# Minibinder mutations against LptA

The target is the lipopolysaccharide export system protein LptA from Rhodobacterales.

Target sequence: MLRRYLTAVLLLFAAPASAQTNIDLGGISADPNAPVEVTADNLNVDQETGSAVFSGNVVIGQGDLRLSAPQVQVTYSDATGDITRLQASGGVTFATPTEAAEAAEADYDLVAGTLTMTGDVLLTQGASALSAERMVVNLDTGTAQMTGRVRTVFRQDGNN

Starting binder: DELMKELRKVVDEYARILKEFYEKNDVDPNVEIKIEVEVLGERFILELFLLKPLPDFYIFLLAARHIEKGRIVAVFIFRAPKPKGHHQ

Computed backbone of the complex, before any changes:
């Protein structure tokens, strides 16, 4: 009889449906006209690619957005000189006044208005935390999507 | 804060000056340029980096480094036109 095999298949299909979580980051968005501000210990220019590589306690600011990492590579438009992409590595922290996140890497595409964090992503909102393999933040809408073994930690205050 | 606002104005002004300098002069864009400035009692070095030469433009990065702290605290990327062909 094959009935027990059908039950096992149905249980396997249930697990992937819980892997995605959409999060409202309080409507925080990047102002595309706000300057991108960089602080770092060092700057090196990769002459082969024309990229600027900042290293040593790098902090990127744009409006209320802060991104910190040991290393950030900056890409820019040949046509305007505007910064178009920031690639952070070596352990990354993203912060707004209300949320904080960390990951192994981050890729801020200023043209698309998206911030992608990958590698052991942890997002903290107050007493709650979410972890995943990947998080994509839409800075125009202030929303985030987490994917890949999404786990939540909910902490109730003992004073309820 | 007030210091960073004033530093940004200084960086923007020197970027404008350097853009005009390279537009009018056929200078090697790899020559090291460092400019010391004082803003609200604090000292910075402005350092110019060539990112990329293009056919009609240079792409430069101007970085401000706080002398005492030794950290880069402001950056600005801009295009500077190359001189027009006055060899005509």
């Amino acid at each position: 009889m094959l009935r027990r095999y059908l039950t096992a298949v149905l249980l396997l299909f249930a697990a992937p449906a819980s892997a995605q979580t959409n999060i409202d980051l309080g409507g925080i968005s990047a102002d595309p006209n706000a300057p991108v501000e960089v602080t770092a210990d060092n700057l090196n220019v990769d002459q082969e690619t024309g990229s600027a590589v900042f290293s040593g306690n790098v902090v990127i600011g744009q409006g209320d957005l802060r991104l910190s990492a040991p290393q950030v590579q900056v890409t820019y438009s040949d046509a305007t000189g505007d910064i178009t992409r920031l690639q952070a590595s070596g352990g990354v922290t993203f912060a707004t006044p209300t949320e904080a996140a960390e990951a192994a890497e981050a890729d801020y595409d200023l043209v698309a208005g998206t911030l992608t964090m990958t590698g052991d992503v942890l997002l903290t909102q107050g007493a709650s935390a979410l972890s995943a393999e990947r998080m994509v933040v839409n800075l125009d809408t202030g929303t985030a999507q987490m994917t890949g073994r999404v786990r939540t930690v909910f902490r109730q205050d003992g004073n309820n | 804060d007030e210091l960073m606002k004033e530093l940004r104005k200084v960086v923007d002004e020197y970027a404008r000056i350097l853009k005009e300098f390279y537009e009018k002069n056929d200078v090697d864009p790899n020559v090291e340029i460092k400019i010391e400035v004082e803003v609200l009692g604090e000292r910075f070095i402005l350092e110019l980096f060539l990112l990329k030469p293009l056919p009609d433009f240079y792409i430069f990065l101007l970085a401000a480094r706080h002398i005492e702290k030794g950290r880069i605290v402001a950056v600005f990327i801009f295009r500077a036109p190359k001189p027009k062909g006055h060899h005509q």

All structures and changes in binding described here are computed, and none has been checked by experiment.

## The strand 4 edge and the strand 2 contacts

Round 1 introduces K9R/V73E, which is predicted to strengthen binding and becomes the template. Binder position 9, in helix 1, makes no lasting contact as either lysine or arginine. On strand 4, E73 only grazes target V38 and T39, as the valine did. The contacts do not explain the gain.

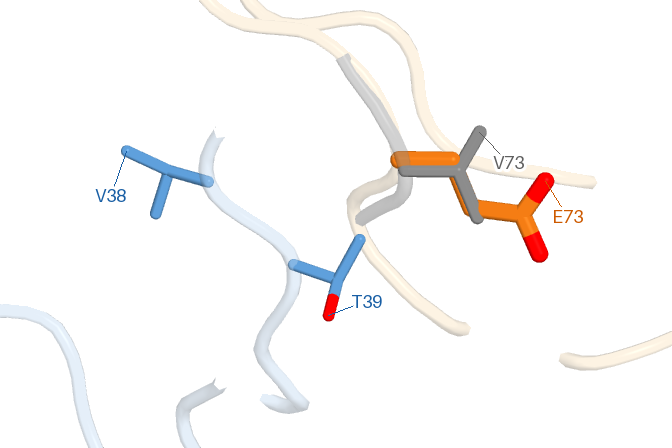
V73E beside target V38 and T39, with the old side chain gray, the new one orange and target residues blue. Only one of the repeated predictions is pictured each time, with dashes for its possible hydrogen bonds; the text follows the consensus of the predictions, so the two can differ.

In round 2, R65K/R71M/I77H ranks far worse. On strand 3, K65 keeps the hydrogen bond to the target's D41 backbone, and on strand 4, H77 still lies against target Y76 and G81. The conspicuous change is at binder position 71. Arginine there forms a salt bridge with target D41 and hydrogen bonds to T39 and the backbone of G56 and N57. Methionine cannot supply these, which probably contributes to the drop.

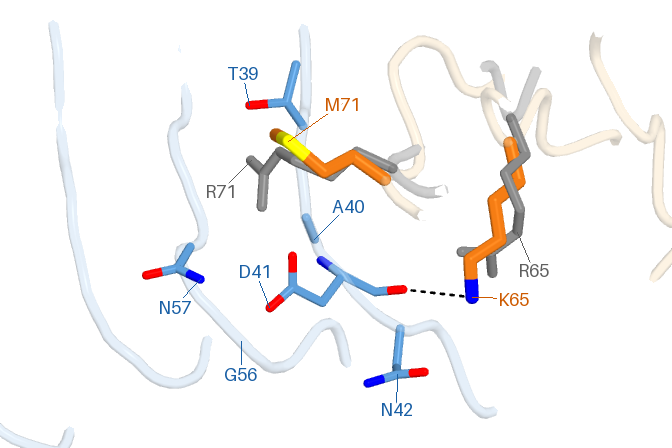
R71M and R65K with target T39, A40, D41, N42, G56 and N57.

Round 3 changes strand 2 with L50F/K52V/L54Q and is expected to hurt badly. Binder K52 lay against target Y76 and paired its charge with D78, whereas valine contacts only Q47. F50 makes just glancing contacts, and Q54 stays against target D78. The lost salt bridge is a plausible cause, though it is not tested alone.

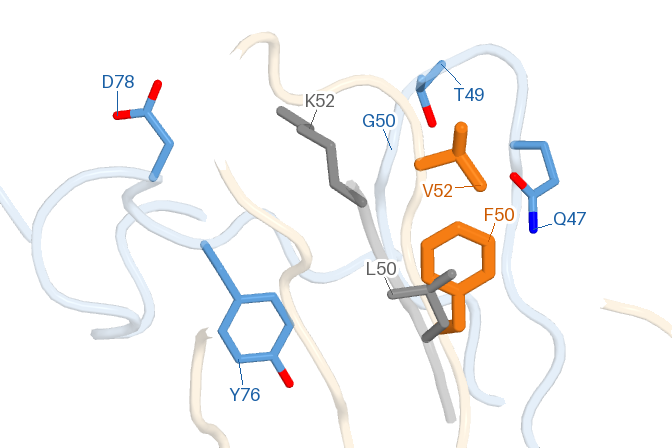
K52V and L50F near target Q47, T49, G50, Y76 and D78.

The calculation strongly disfavors R65N/A74L in round 4. The shorter N65 loses the hydrogen bond to the target's D41 backbone. On strand 4, L74 is no more engaged with target V38 than alanine was, so its extra bulk buys no contact. Either mutation could be responsible.

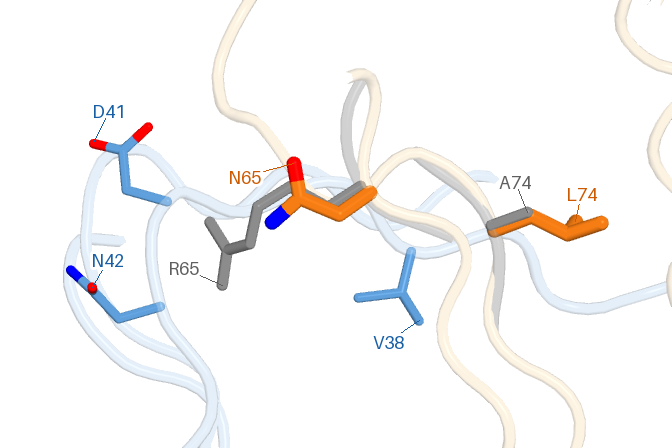
R65N and A74L near target V38, D41 and N42.

Round 5, R71F/I72V, is predicted to weaken binding greatly. Phenylalanine gives up the salt bridge and hydrogen bonds of binder R71 and only skims target A40 and D41. V72 preserves the backbone pairing with target A40 but loses the isoleucine's contacts with N42, L43 and F54. Backbone pairing alone seems insufficient to hold this edge.

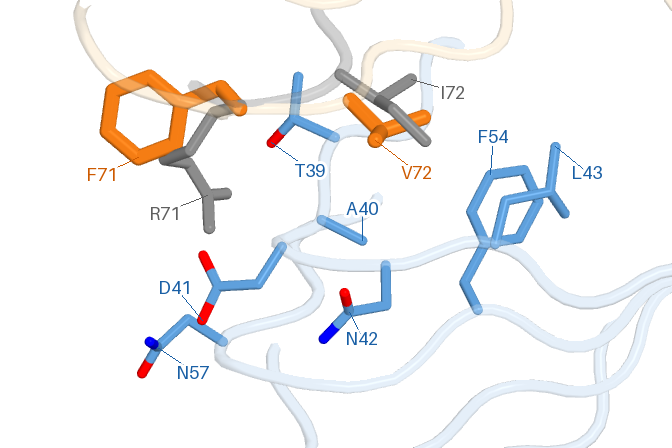
I72V and R71F with target T39, A40, D41, N42, L43, F54 and N57.

## Helix 1 and the patch around target V45 and Y76

R8L/L51K, in round 6, ranks much worse. In helix 1, L8 loses the arginine's contact with target P35 and its salt bridge to E37. On strand 2, K51 keeps target Y76 and gains a hydrogen bond to the G50 backbone and a salt bridge to D78, but it leaves V45. Binder L61 also loses target L43. The new polar contacts may be a poor trade for that hydrophobic packing.

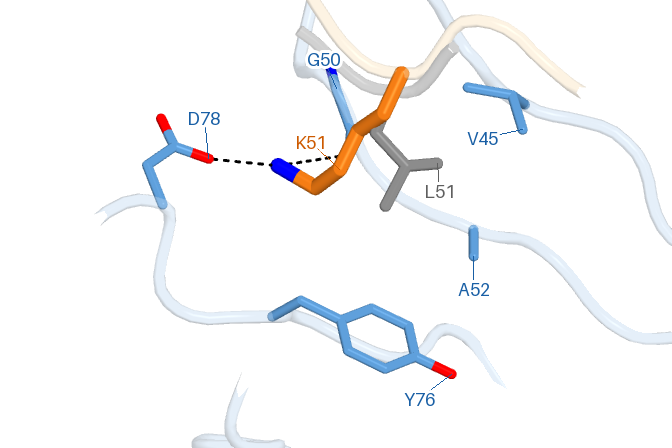
L51K among target V45, G50, A52, Y76 and D78.

Round 7 brings R8V/K52Y/A74F, which is heavily disfavored. The calculation cannot place this binder reliably, so there are no new contacts to interpret. The mutations remove the charges that paired with target E37 and D78 and put a large ring in place of a small alanine, but their separate effects are unknown.

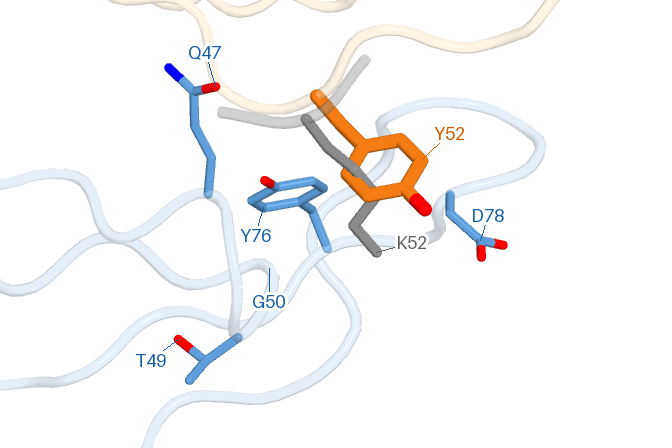
K52Y near target Q47, T49, G50, Y76 and D78.

For round 8, F49N/L50A/R79Y is expected to hurt a great deal. Binder F49, on strand 2, covered target L43 and V45, while the smaller, polar asparagine reaches only V45. Y79, on strand 4, loses the arginine's contacts with target A79 and T80. A50 makes a backbone hydrogen bond to target Q47, which needs no particular side chain. Binder L61 again leaves target L43, so poorer coverage of that leucine may matter.

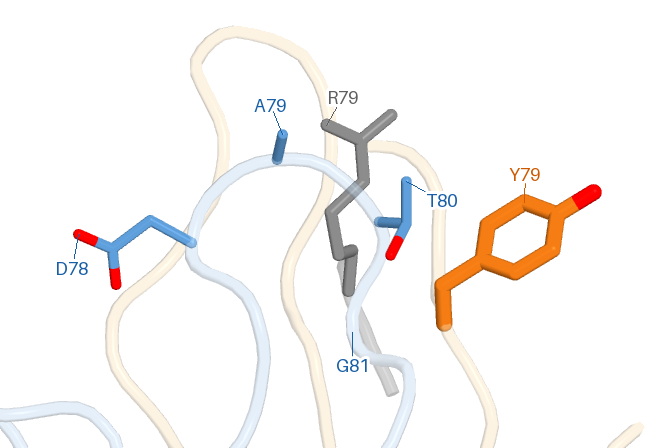
R79Y near target D78, A79, T80 and G81.

In round 9, R8H/L51Q/A74L is predicted to weaken binding sharply. Binder Q51 hydrogen-bonds to the target's G50 backbone but abandons both V45 and Y76. H8 has no persistent contact, and L74 remains marginal to target V38. As in round 6, a polar residue at position 51 appears ill suited to this greasy patch, although it is not the only change.

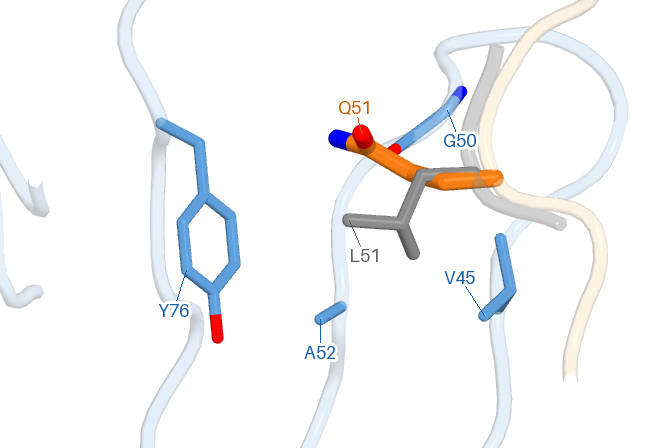
Target V45, G50, A52 and Y76 around L51Q.

Round 10, R8H/R65T/E73D, ranks about the same as the template, which is retained. Binder H8 touches target E37 without the salt bridge, T65 loses the bond to the D41 backbone, and D73 stays at the fringe of V38 and T39. Both arginines therefore look dispensable, at least in this combination. That shifts suspicion in round 4 toward A74L.

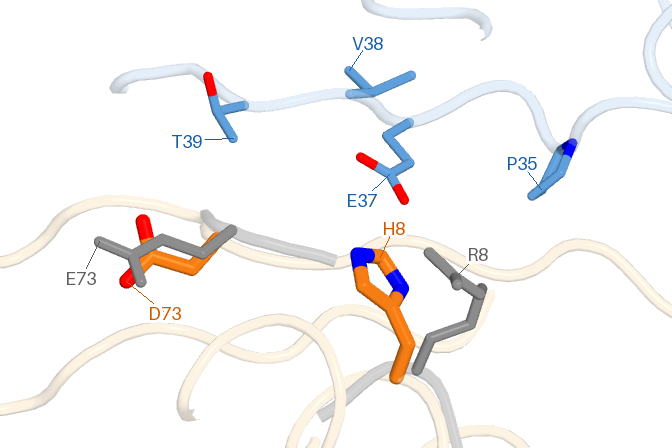
R8H and E73D beside target P35, E37, V38 and T39.

With L50I/K52G/I77F, round 11 ranks far worse. Binder G52 has no side chain to pair with target D78 and retains little contact with Y76. F77 shifts from target Y76 and G81 to V74 and I83, while I50 makes the backbone bond to Q47. Two binder residues thus loosen their hold on the same tyrosine, which may account for the result.

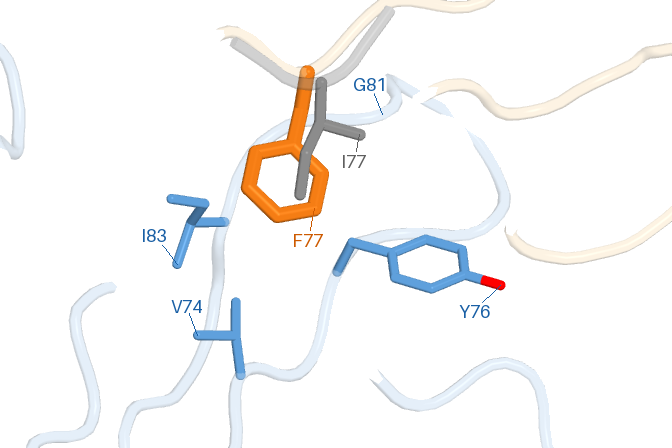
I77F with target V74, Y76, G81 and I83.

## Position 73, the loops and the contact strands

Round 12 makes V27A/F57G/E73L, which is expected to help and becomes the template. Binder L73 now rests against target T39, whose methyl group offers a small nonpolar surface. Positions 27, in a loop, and 57, on strand 3, have no stable target contact before or after. Meanwhile, binder I72 loses target L43 and F54, and R79 loses its packing with A79. The new leucine contact may contribute, but indirect effects of the other mutations cannot be excluded.

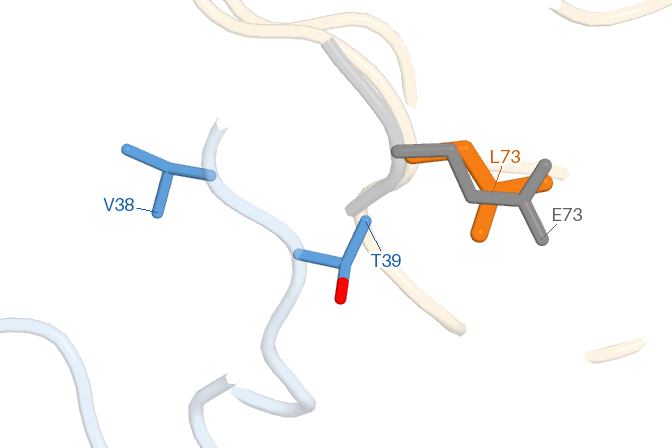
E73L next to target V38 and T39.

D26N/H86Y, in round 13, is predicted to leave binding essentially unchanged and is not carried forward. Both positions lie in binder loops, and neither the old nor the new residues engage the target consistently.

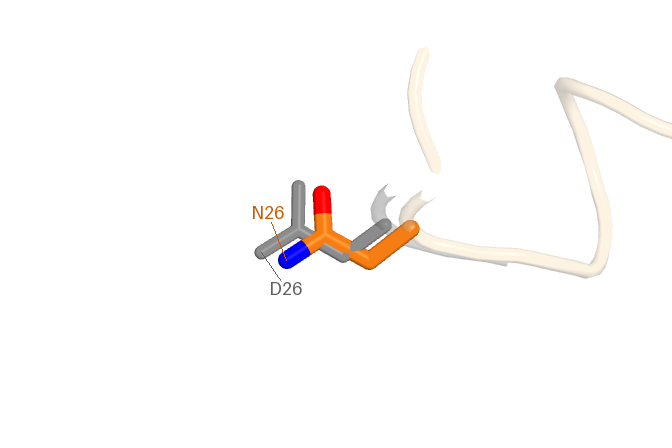
D26N, with no target residue close enough to be drawn.

Round 14 combines L51F/K52R/R65M and is strongly disfavored. Binder F51 keeps target V45 and Y76 and adds G50, S51 and A52. R52 preserves the salt bridge to target D78 but loses Y76, as does binder I59, and M65 cannot hydrogen-bond to the D41 backbone as arginine did. The larger ring may be displacing its neighbors around the tyrosine.

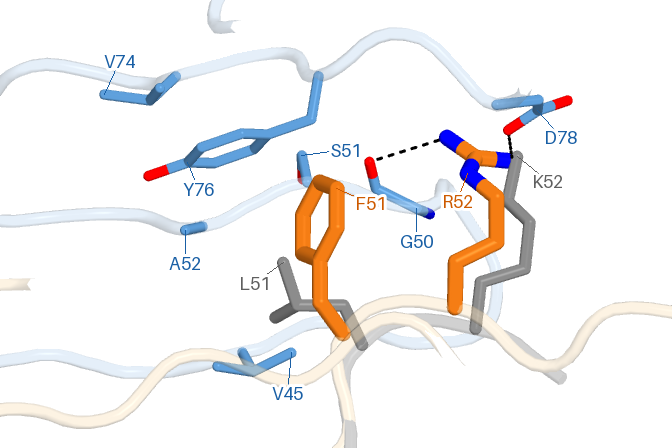
L51F and K52R with target V45, G50, S51, A52, V74, Y76 and D78.

In round 15, L51F/L54K/L73M is expected to hurt severely. Binder F51 again spreads over more of the target, now with a backbone hydrogen bond to G50. K54 trades packing against target D78 for a salt bridge, and M73 loses the leucine's close contact with T39. The contacts do not readily explain so large a drop, though L51F is shared with round 14.

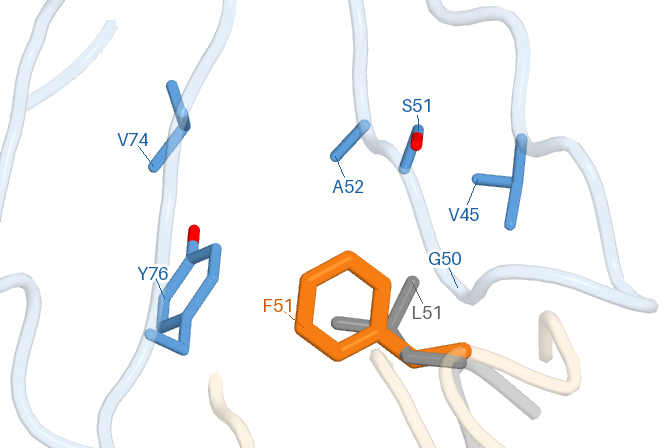
L51F amid target V45, G50, S51, A52, V74 and Y76.

Round 16, L50I/R71Q/I72K, is predicted to make binding much weaker. Binder I50 keeps its backbone bond to target Q47. Q71, polar but shorter and uncharged, reproduces neither the arginine's salt bridge nor its hydrogen bonds, and K72 loses the backbone pairing with target A40. Binder F49 also comes away from target L43 and V45, suggesting that the disruption spreads beyond strand 4.

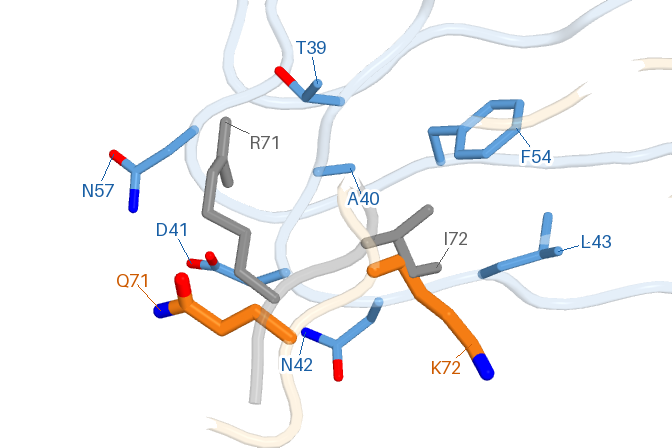
R71Q and I72K near target T39, A40, D41, N42, L43, F54 and N57.

## The interface as a whole

The best design is the round 12 template, which carries K9R/V27A/F57G/V73L relative to the start. It ranks better than the starting binder, and its interface is predicted with confidence.

Final binder: DELMKELRRVVDEYARILKEFYEKNDADPNVEIKIEVEVLGERFILELFLLKPLPDGYIFLLAARHIEKGRILAVFIFRAPKPKGHHQ

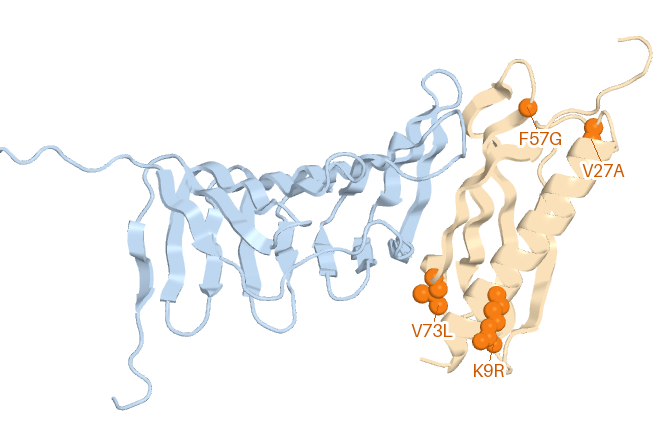
The final complex, with the target pale blue, the binder pale orange and the side chains that differ from the start as orange spheres.

Every round changes several residues, so preferences at single positions are inferences. Along the target's strand edge, the predictions favor arginine at binder position 71, where its reach, charge and hydrogen-bond donors serve T39, D41, G56 and N57 together. Beside it, they favor I72 with its backbone paired to target A40. Position 73 is more permissive, with leucine against target T39 in the best design.

For the target's hydrophobic face, the favored arrangement is binder F49 over L43 and V45, L51 between V45 and Y76, and aliphatic I59 and I77 around Y76. Binder L61 and V75, never mutated here, cover target L43 and V38/F54, respectively. At the acidic rim, the predictions favor binder K52, whose hydrocarbon stem lies on target Y76 while its charge meets D78, with L54 alongside.

Binder positions 8 and 65 and loop positions 26 and 86 appear to tolerate some change. The calculation disfavors every design that replaces R71 or K52, enlarges A74, or puts a polar or aromatic residue at position 51, even when the replacement adds contacts.